Target, a DUF397 domain-containing protein from an unclassified Nocardia: MSAPDLPRIRGWFKSSWSSETQTCVEVRLGDEVVTVRDSKFIGSAEYQPVVSVAAGQWPALLELAGRRVSGEVADSVAIAVGDDGGAVISGQGVSLVYDRGEWDAFVKGVVAGEFAFG

Starting design, an 80-residue minibinder: LRVRLILRSASEHMRTYRVETDSGYDVRAVQIPFSKGLPQYAVQVLRDGRIVENLTRERPAFDRAAIAEVAREAIERAEQ

Predicted structure:
Amino acid sequence: MSAPDLPRIRGWFKSSWSSETQTCVEVRLGDEVVTVRDSKFIGSAEYQPVVSVAAGQWPALLELAGRRVSGEVADSVAIAVGDDGGAVISGQGVSLVYDRGEWDAFVKGVVAGEFAFG
Amino acid sequence: LRVRLILRSASEHMRTYRVETDSGYDVRAVQIPFSKGLPQYAVQVLRDGRIVENLTRERPAFDRAAIAEVAREAIERAEQ
């Protein structure tokens, strides 16, 4: 068994800086695609808005988030950061809107390496 | 349905509004200019901290009337 670093995470997870009851950025790391969603959504998972990021583009998106700057990492995926500290992740006609607390927790997780392939 | 837009923040890349309404929902709206596409409008309708509607639209105008229209649409969808 040569992969103790193989992620034990095959589902959705969130920053350790998010409280158990706090709404938050949720991420699923896939082999070819990373998906991002908003834990605030209630309703059928079939209709839950998600943004998909090619695995090769995910590190660049994390770099933008960690620097707390707006930018685009592919033709279809972008981060917009507001002066209030909130942010929007956009892609595929979907916009995921996060307030300052949600975004701050996510960025802290990014800086700590929690969302990197690993 | 009456909506009143209160600007909460503005940056080069997005403007965020709280939408006051008689509907009882907490409504947030965001304008996002794109360098090559049309302005994008994202509206979240929340109840008890949870999103009951999340609507994204593109409009040719970058103005408050577009936000108000998308916000009304989002609230109407949430009430269905």

The site is a mostly nonpolar strand surface on the target, including A80, V88 and V97, bordered by loops carrying K40 to I42, S70 and D84. The binder meets it with its own strands, the fifth of which forms backbone hydrogen bonds with target K40 and I42. All structures and binding changes come from a computational model assessing predicted interfaces, and none is measured. Each round makes substitutions in the best binder so far, called the parent.

## Round 1: T56S

T56S leaves predicted binding about the same. On the binder's fifth strand, threonine packs against target G93, while serine hydrogen bonds to the backbone of target S95. Either small hydroxyl side chain seems acceptable, and the parent stays.

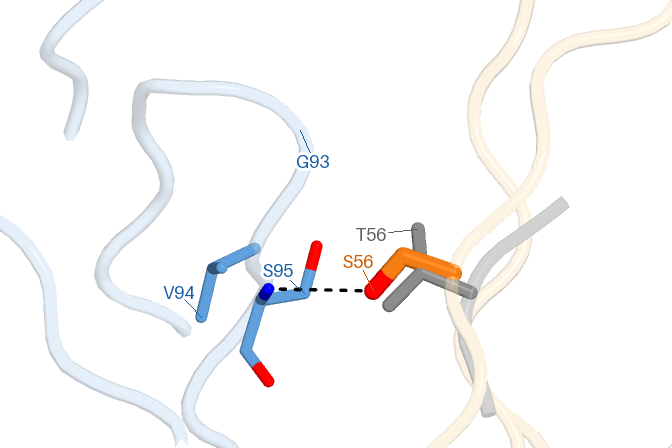
T56S near target G93, V94 and S95, with the old side chain gray, the new one orange and target residues blue. Each close-up shows one of several predicted models, with close polar atoms joined by dashes; only those that persist from model to model count as bonds in the text.

## Round 2: A10Y and I51M

With A10Y and I51M, the modelled interface holds level. Binder position 10, on the first strand, only grazes target D83 either way. On the fifth strand, methionine keeps isoleucine's backbone bonds and packing on target K40 and F41, and also reaches target D38. Neither substitution is kept.

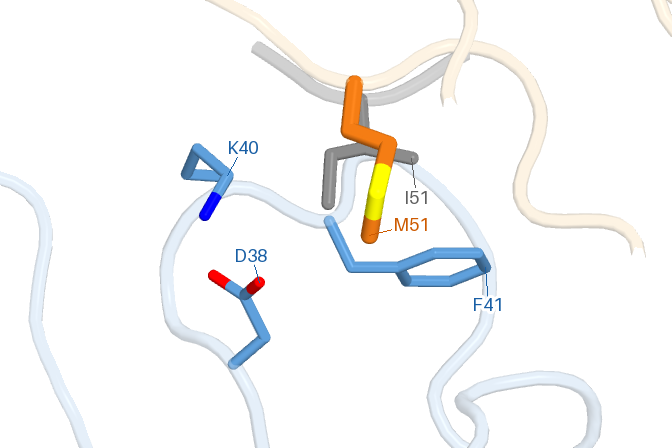
I51M beside target D38, K40 and F41.

## Round 3: Q40S

Q40S makes little difference to predicted binding and is dropped. Shortening this fourth-strand side chain removes its hydrogen bond to target S95, so that bond appears dispensable. Binder R28 also comes near the similarly charged target K40.

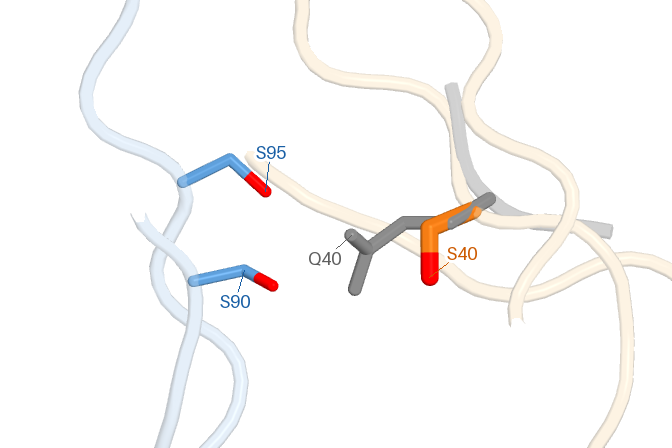
Q40S with target S90 and S95.

## Round 4: H13R and I51F

Predicted binding is weaker with H13R and I51F. The parent's loop histidine rests on target S70 and its isoleucine on target K40 and F41, but the variant cannot be placed reliably. Either larger side chain could be responsible, and both are discarded.

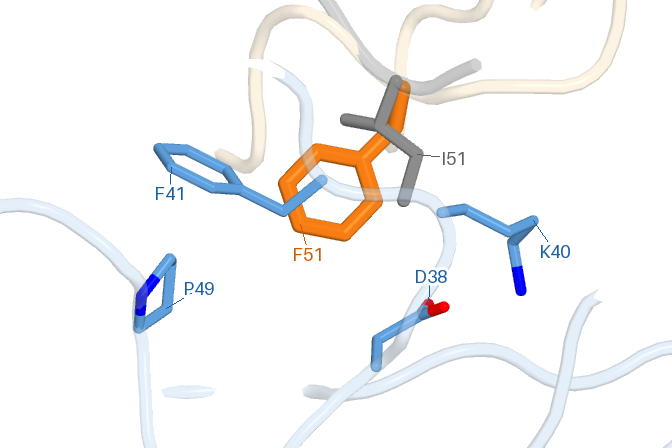
I51F among target D38, K40, F41 and P49.

## Round 5: I32V

After I32V, the modelled interface is essentially unchanged. The smaller third-strand residue still packs on target V88. Elsewhere, small shifts include binder K36 meeting target D75 and binder N54 losing its bond to the target S95 backbone. The parent keeps isoleucine.

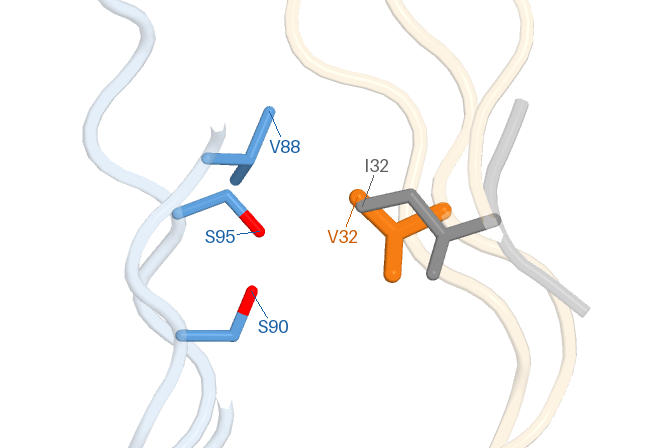
I32V facing target V88, S90 and S95.

## Round 6: S9Y

S9Y weakens predicted binding and is set aside. The first-strand serine packs on and hydrogen bonds to target D84, whereas tyrosine yields no dependable pose. The ring may be too large to sit against this loop.

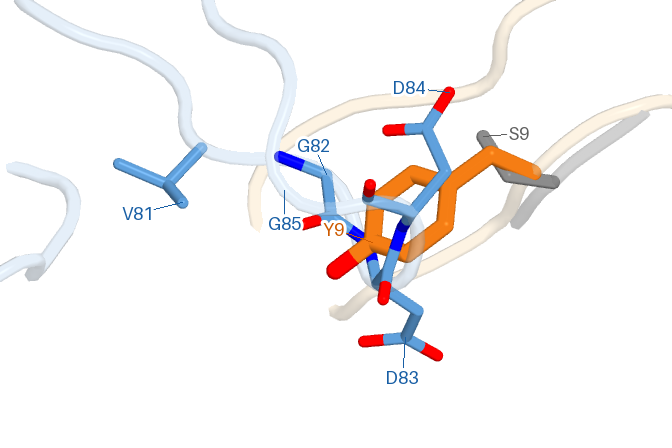
S9Y laid onto the parent's pose, beside target V81 to G85.

## Round 7: V30I

The modelled interface deteriorates with V30I. Valine on the binder's third strand packs against target V97; with isoleucine, the binder's placement becomes uncertain. The chemistry is similar, so a tight fit is the likely explanation. Valine stays.

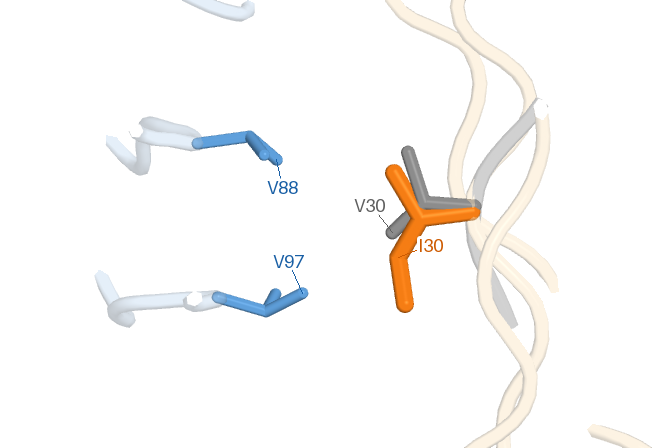
V30I opposite target V88 and V97.

## Round 8: H13D

H13D strengthens predicted binding. Histidine in this binder loop only packs on target S70, while aspartate both packs and forms a hydrogen bond. A short carboxylate is a good acceptor for a serine hydroxyl, which plausibly explains the gain. This design becomes the parent.

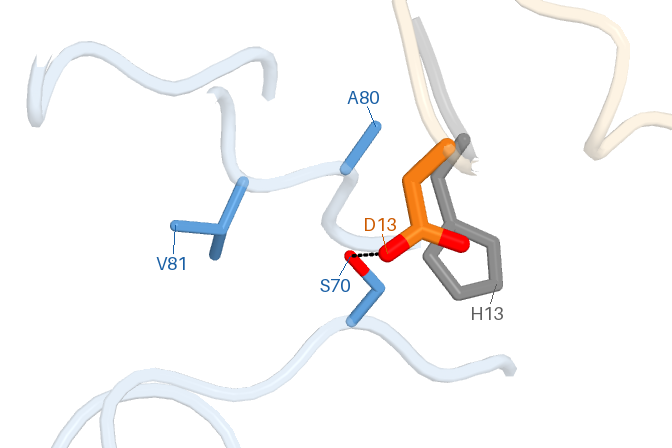
H13D near target S70, A80 and V81.

## Round 9: K36T and T56Y

Together, K36T and T56Y make predicted binding much weaker, and no convincing pose remains. In the parent, the loop lysine only brushes target E72 and S76, while the threonine packs on target G93 and V94 and bonds to the S95 backbone. Crowding by tyrosine is a reasonable suspect, though it is not tested alone. Both are dropped.

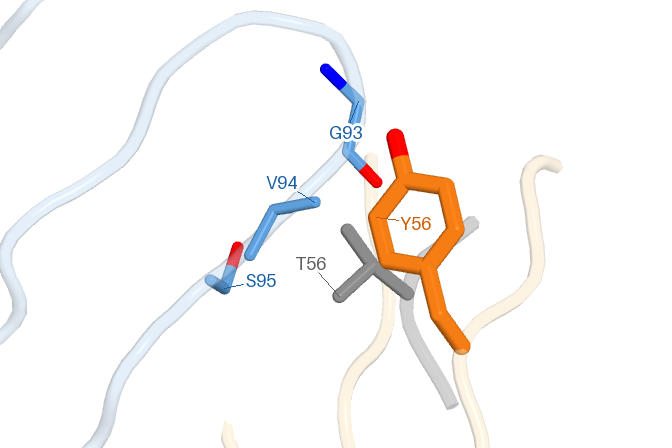
T56Y against target G93, V94 and S95.

## Round 10: F34S

Predicted binding hardly moves with F34S. The binder's loop phenylalanine packs on target A78, and serine finds no lasting contact. That packing seems to contribute little here, and the parent is retained.

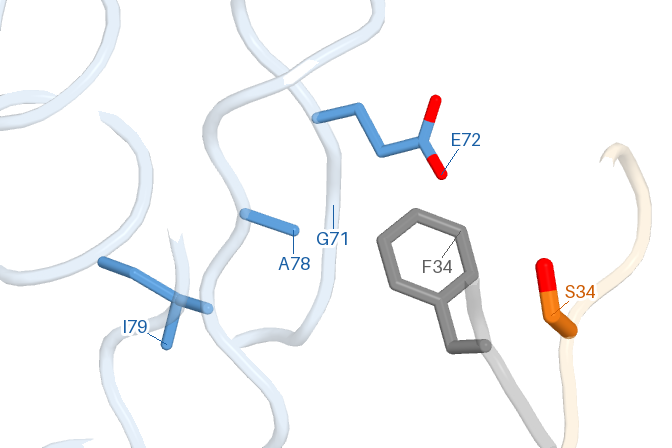
F34S near target G71, E72, A78 and I79.

## Round 11: M14L and Q44T

M14L and Q44T leave the modelled interface on a par with the parent's. On the second strand, leucine covers the same patch as methionine: target A80, V81, G82 and V88. On the fourth, threonine gives up glutamine's backbone bond to target V97 and most of its packing there. Neither goes forward.

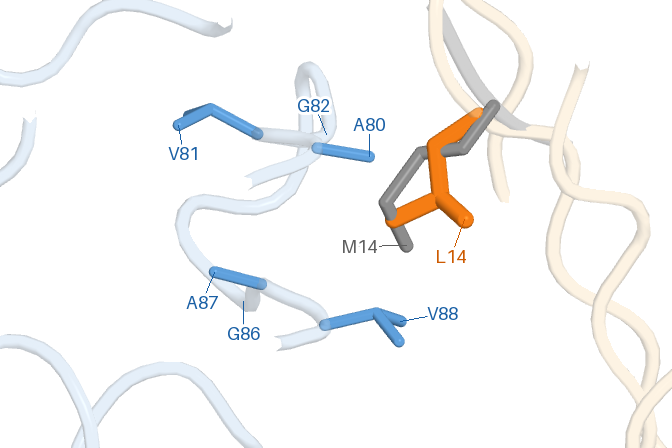
M14L over target A80 to G82 and G86 to V88.

## Round 12: A42S and I51V

The modelled interface improves with A42S and I51V. On the binder's fourth strand, alanine scarcely reaches target S95 and V97, whereas serine hydrogen bonds to S95. Valine preserves isoleucine's backbone bonds and packing on target K40 and F41. The new bond may help, but the two effects cannot be separated. Both enter the parent.

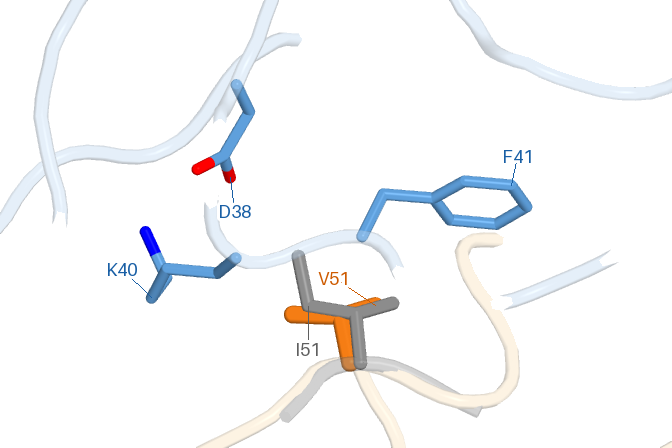
I51V alongside target D38, K40 and F41.

## Round 13: S9Y and V30L

Predicted binding is far weaker with S9Y and V30L, and the pair is discarded. The parent's contacts with target D84 and V97 give way to an unresolved pose. S9Y alone was unfavorable in an earlier parent, so leucine's share is unknown, although it enlarges the binder where isoleucine fared poorly.

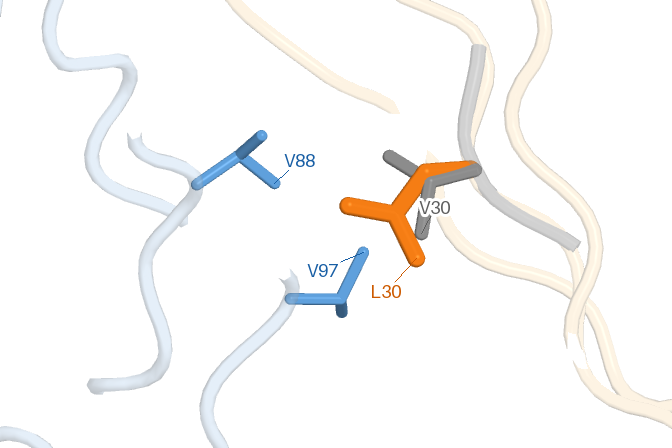
V30L laid onto the parent's pose, near target V88 and V97.

## Round 14: E12P and E53M

E12P and E53M give stronger predicted binding. Neither glutamate holds a consistent target contact. The loop proline just skims target D83, the fifth-strand methionine packs on target Y47, and binder T56 picks up packing on target V94. Methionine suits an aromatic face, while proline may stiffen the loop and removes a charge near an acidic patch. Either could help, and both are carried forward.

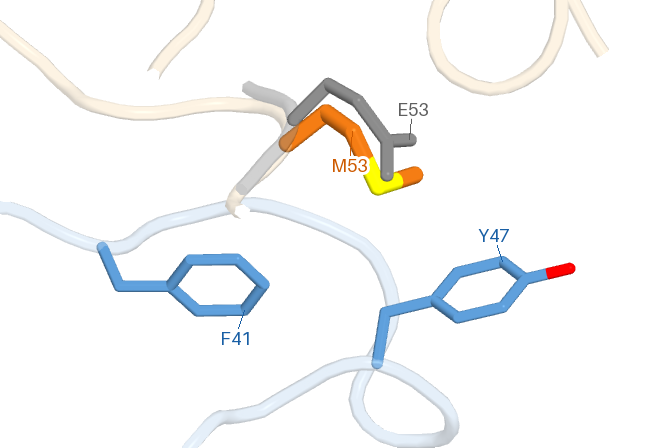
E53M with target F41 and Y47.

## Round 15: S11Y

With S11Y, the modelled interface deteriorates sharply. The first-strand serine packs on target G82 and D83, but tyrosine lies on target G71 and bonds to E72 in a shifted pose. Binder F34 gains packing, while binder S9 loses target D84 and binder D13 loses its bond to target S70. The ring probably cannot fit serine's place, and the parent stands.

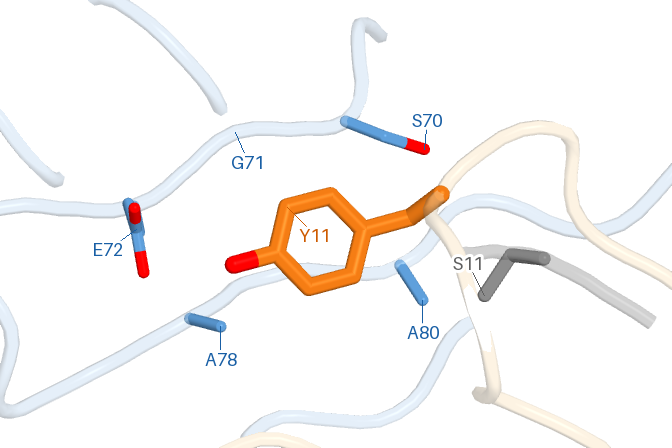
S11Y with the parent laid onto the new pose, near target S70, G71, E72, A78 and A80.

## Round 16: A10S

A10S is neutral for predicted binding and is not kept. Both residues make only glancing contact with target D83, although binder F34 gains packing on target A78. As with tyrosine earlier, the side chain here seems to matter little.

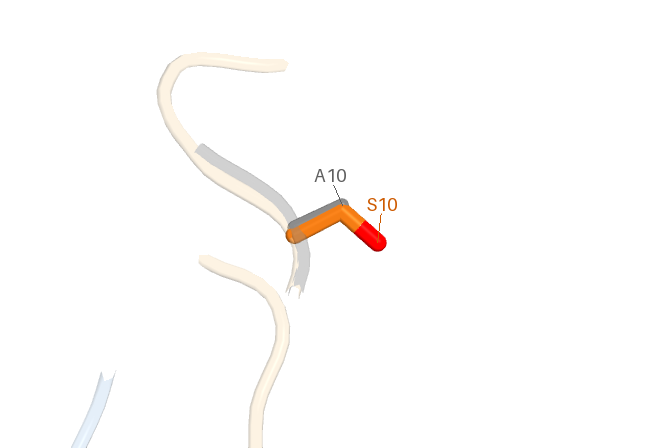
A10S, with no target residue close enough to be drawn.

## Round 17: R77N

The modelled interface stays much the same with R77N. From the binder's helix, arginine and asparagine each lie at the fringe of target Y47, so the charge seems unimportant. The parent keeps arginine.

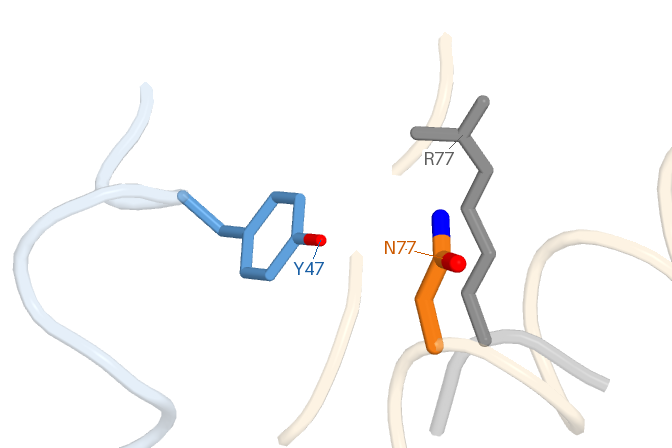
R77N near target Y47.

## Round 18: S9N

S9N leaves predicted binding comparable and is not adopted. Asparagine still packs on target D84 but lacks serine's hydrogen bond. Alongside the tyrosine result, this suggests that modest size matters more here than the bond.

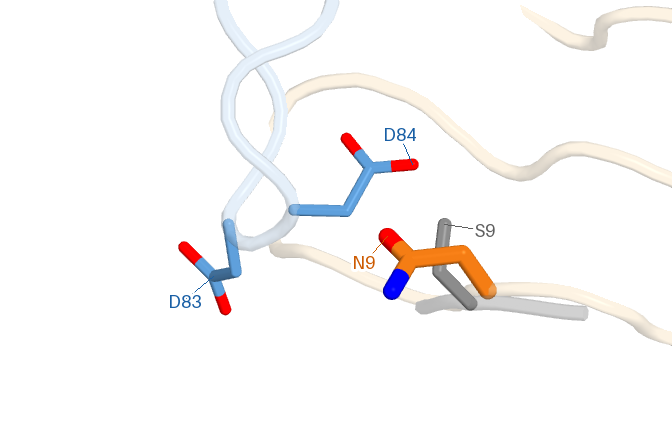
S9N beside target D83 and D84.

## Round 19: I32F

Predicted binding is stronger with I32F. Isoleucine packs only on target V88, while phenylalanine also covers target S90 and S95, apparently filling space that isoleucine and valine leave open. Binder S11 gains a bond to the target D83 backbone, and binder M14 and F34 gain packing on target G86 and A78, respectively. The substitution is kept.

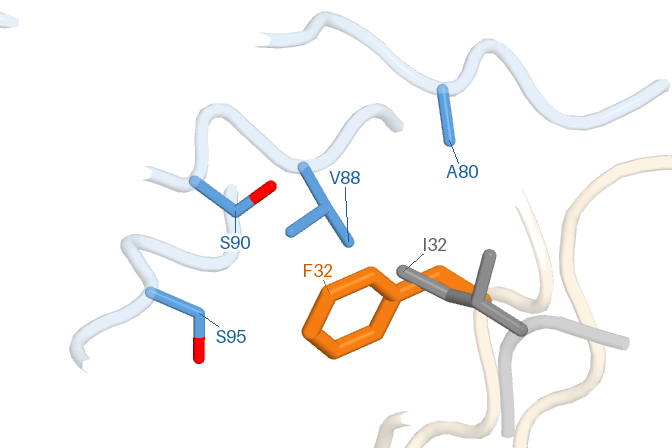
I32F over target A80, V88, S90 and S95.

## The final design

The best design carries E12P, H13D, I32F, A42S, I51V and E53M. Its modelled interface is confidently placed and far better than the starting one.

Final sequence: LRVRLILRSASPDMRTYRVETDSGYDVRAVQFPFSKGLPQYSVQVLRDGRVVMNLTRERPAFDRAAIAEVAREAIERAEQ

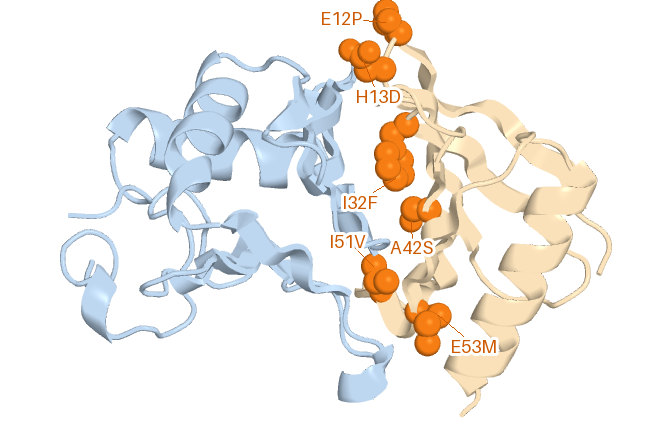
The final complex, with the target pale blue, the binder pale orange and side chains that differ from the start as orange spheres.

## What this target wants

The predictions favor a binder that pairs its backbone with target K40 and I42 through position 51 and covers the nonpolar surface around target V88. That cover comes from methionine or leucine at binder 14 and phenylalanine at 32, with valine at 30 against target V97. At the edges, they favor aspartate at binder 13 for target S70 and threonine or serine at 56 beside target G93 to S95.

Methionine at binder 53, facing target Y47, is favored together with proline at 12. Serine at 42 and valine at 51 are likewise supported only as a pair, and the serine's bond is not evident in the final model. Binder positions 10, 34, 40 and 77 appear tolerant.

The predictions argue chiefly against bulk where the fit looks close: tyrosine at binder 9 or 11, next to target G82 to D84, and even isoleucine at 30. Leucine at 30, tyrosine at 56, arginine at 13 and phenylalanine at 51 also warrant caution, though each appears only in an unfavorable pair.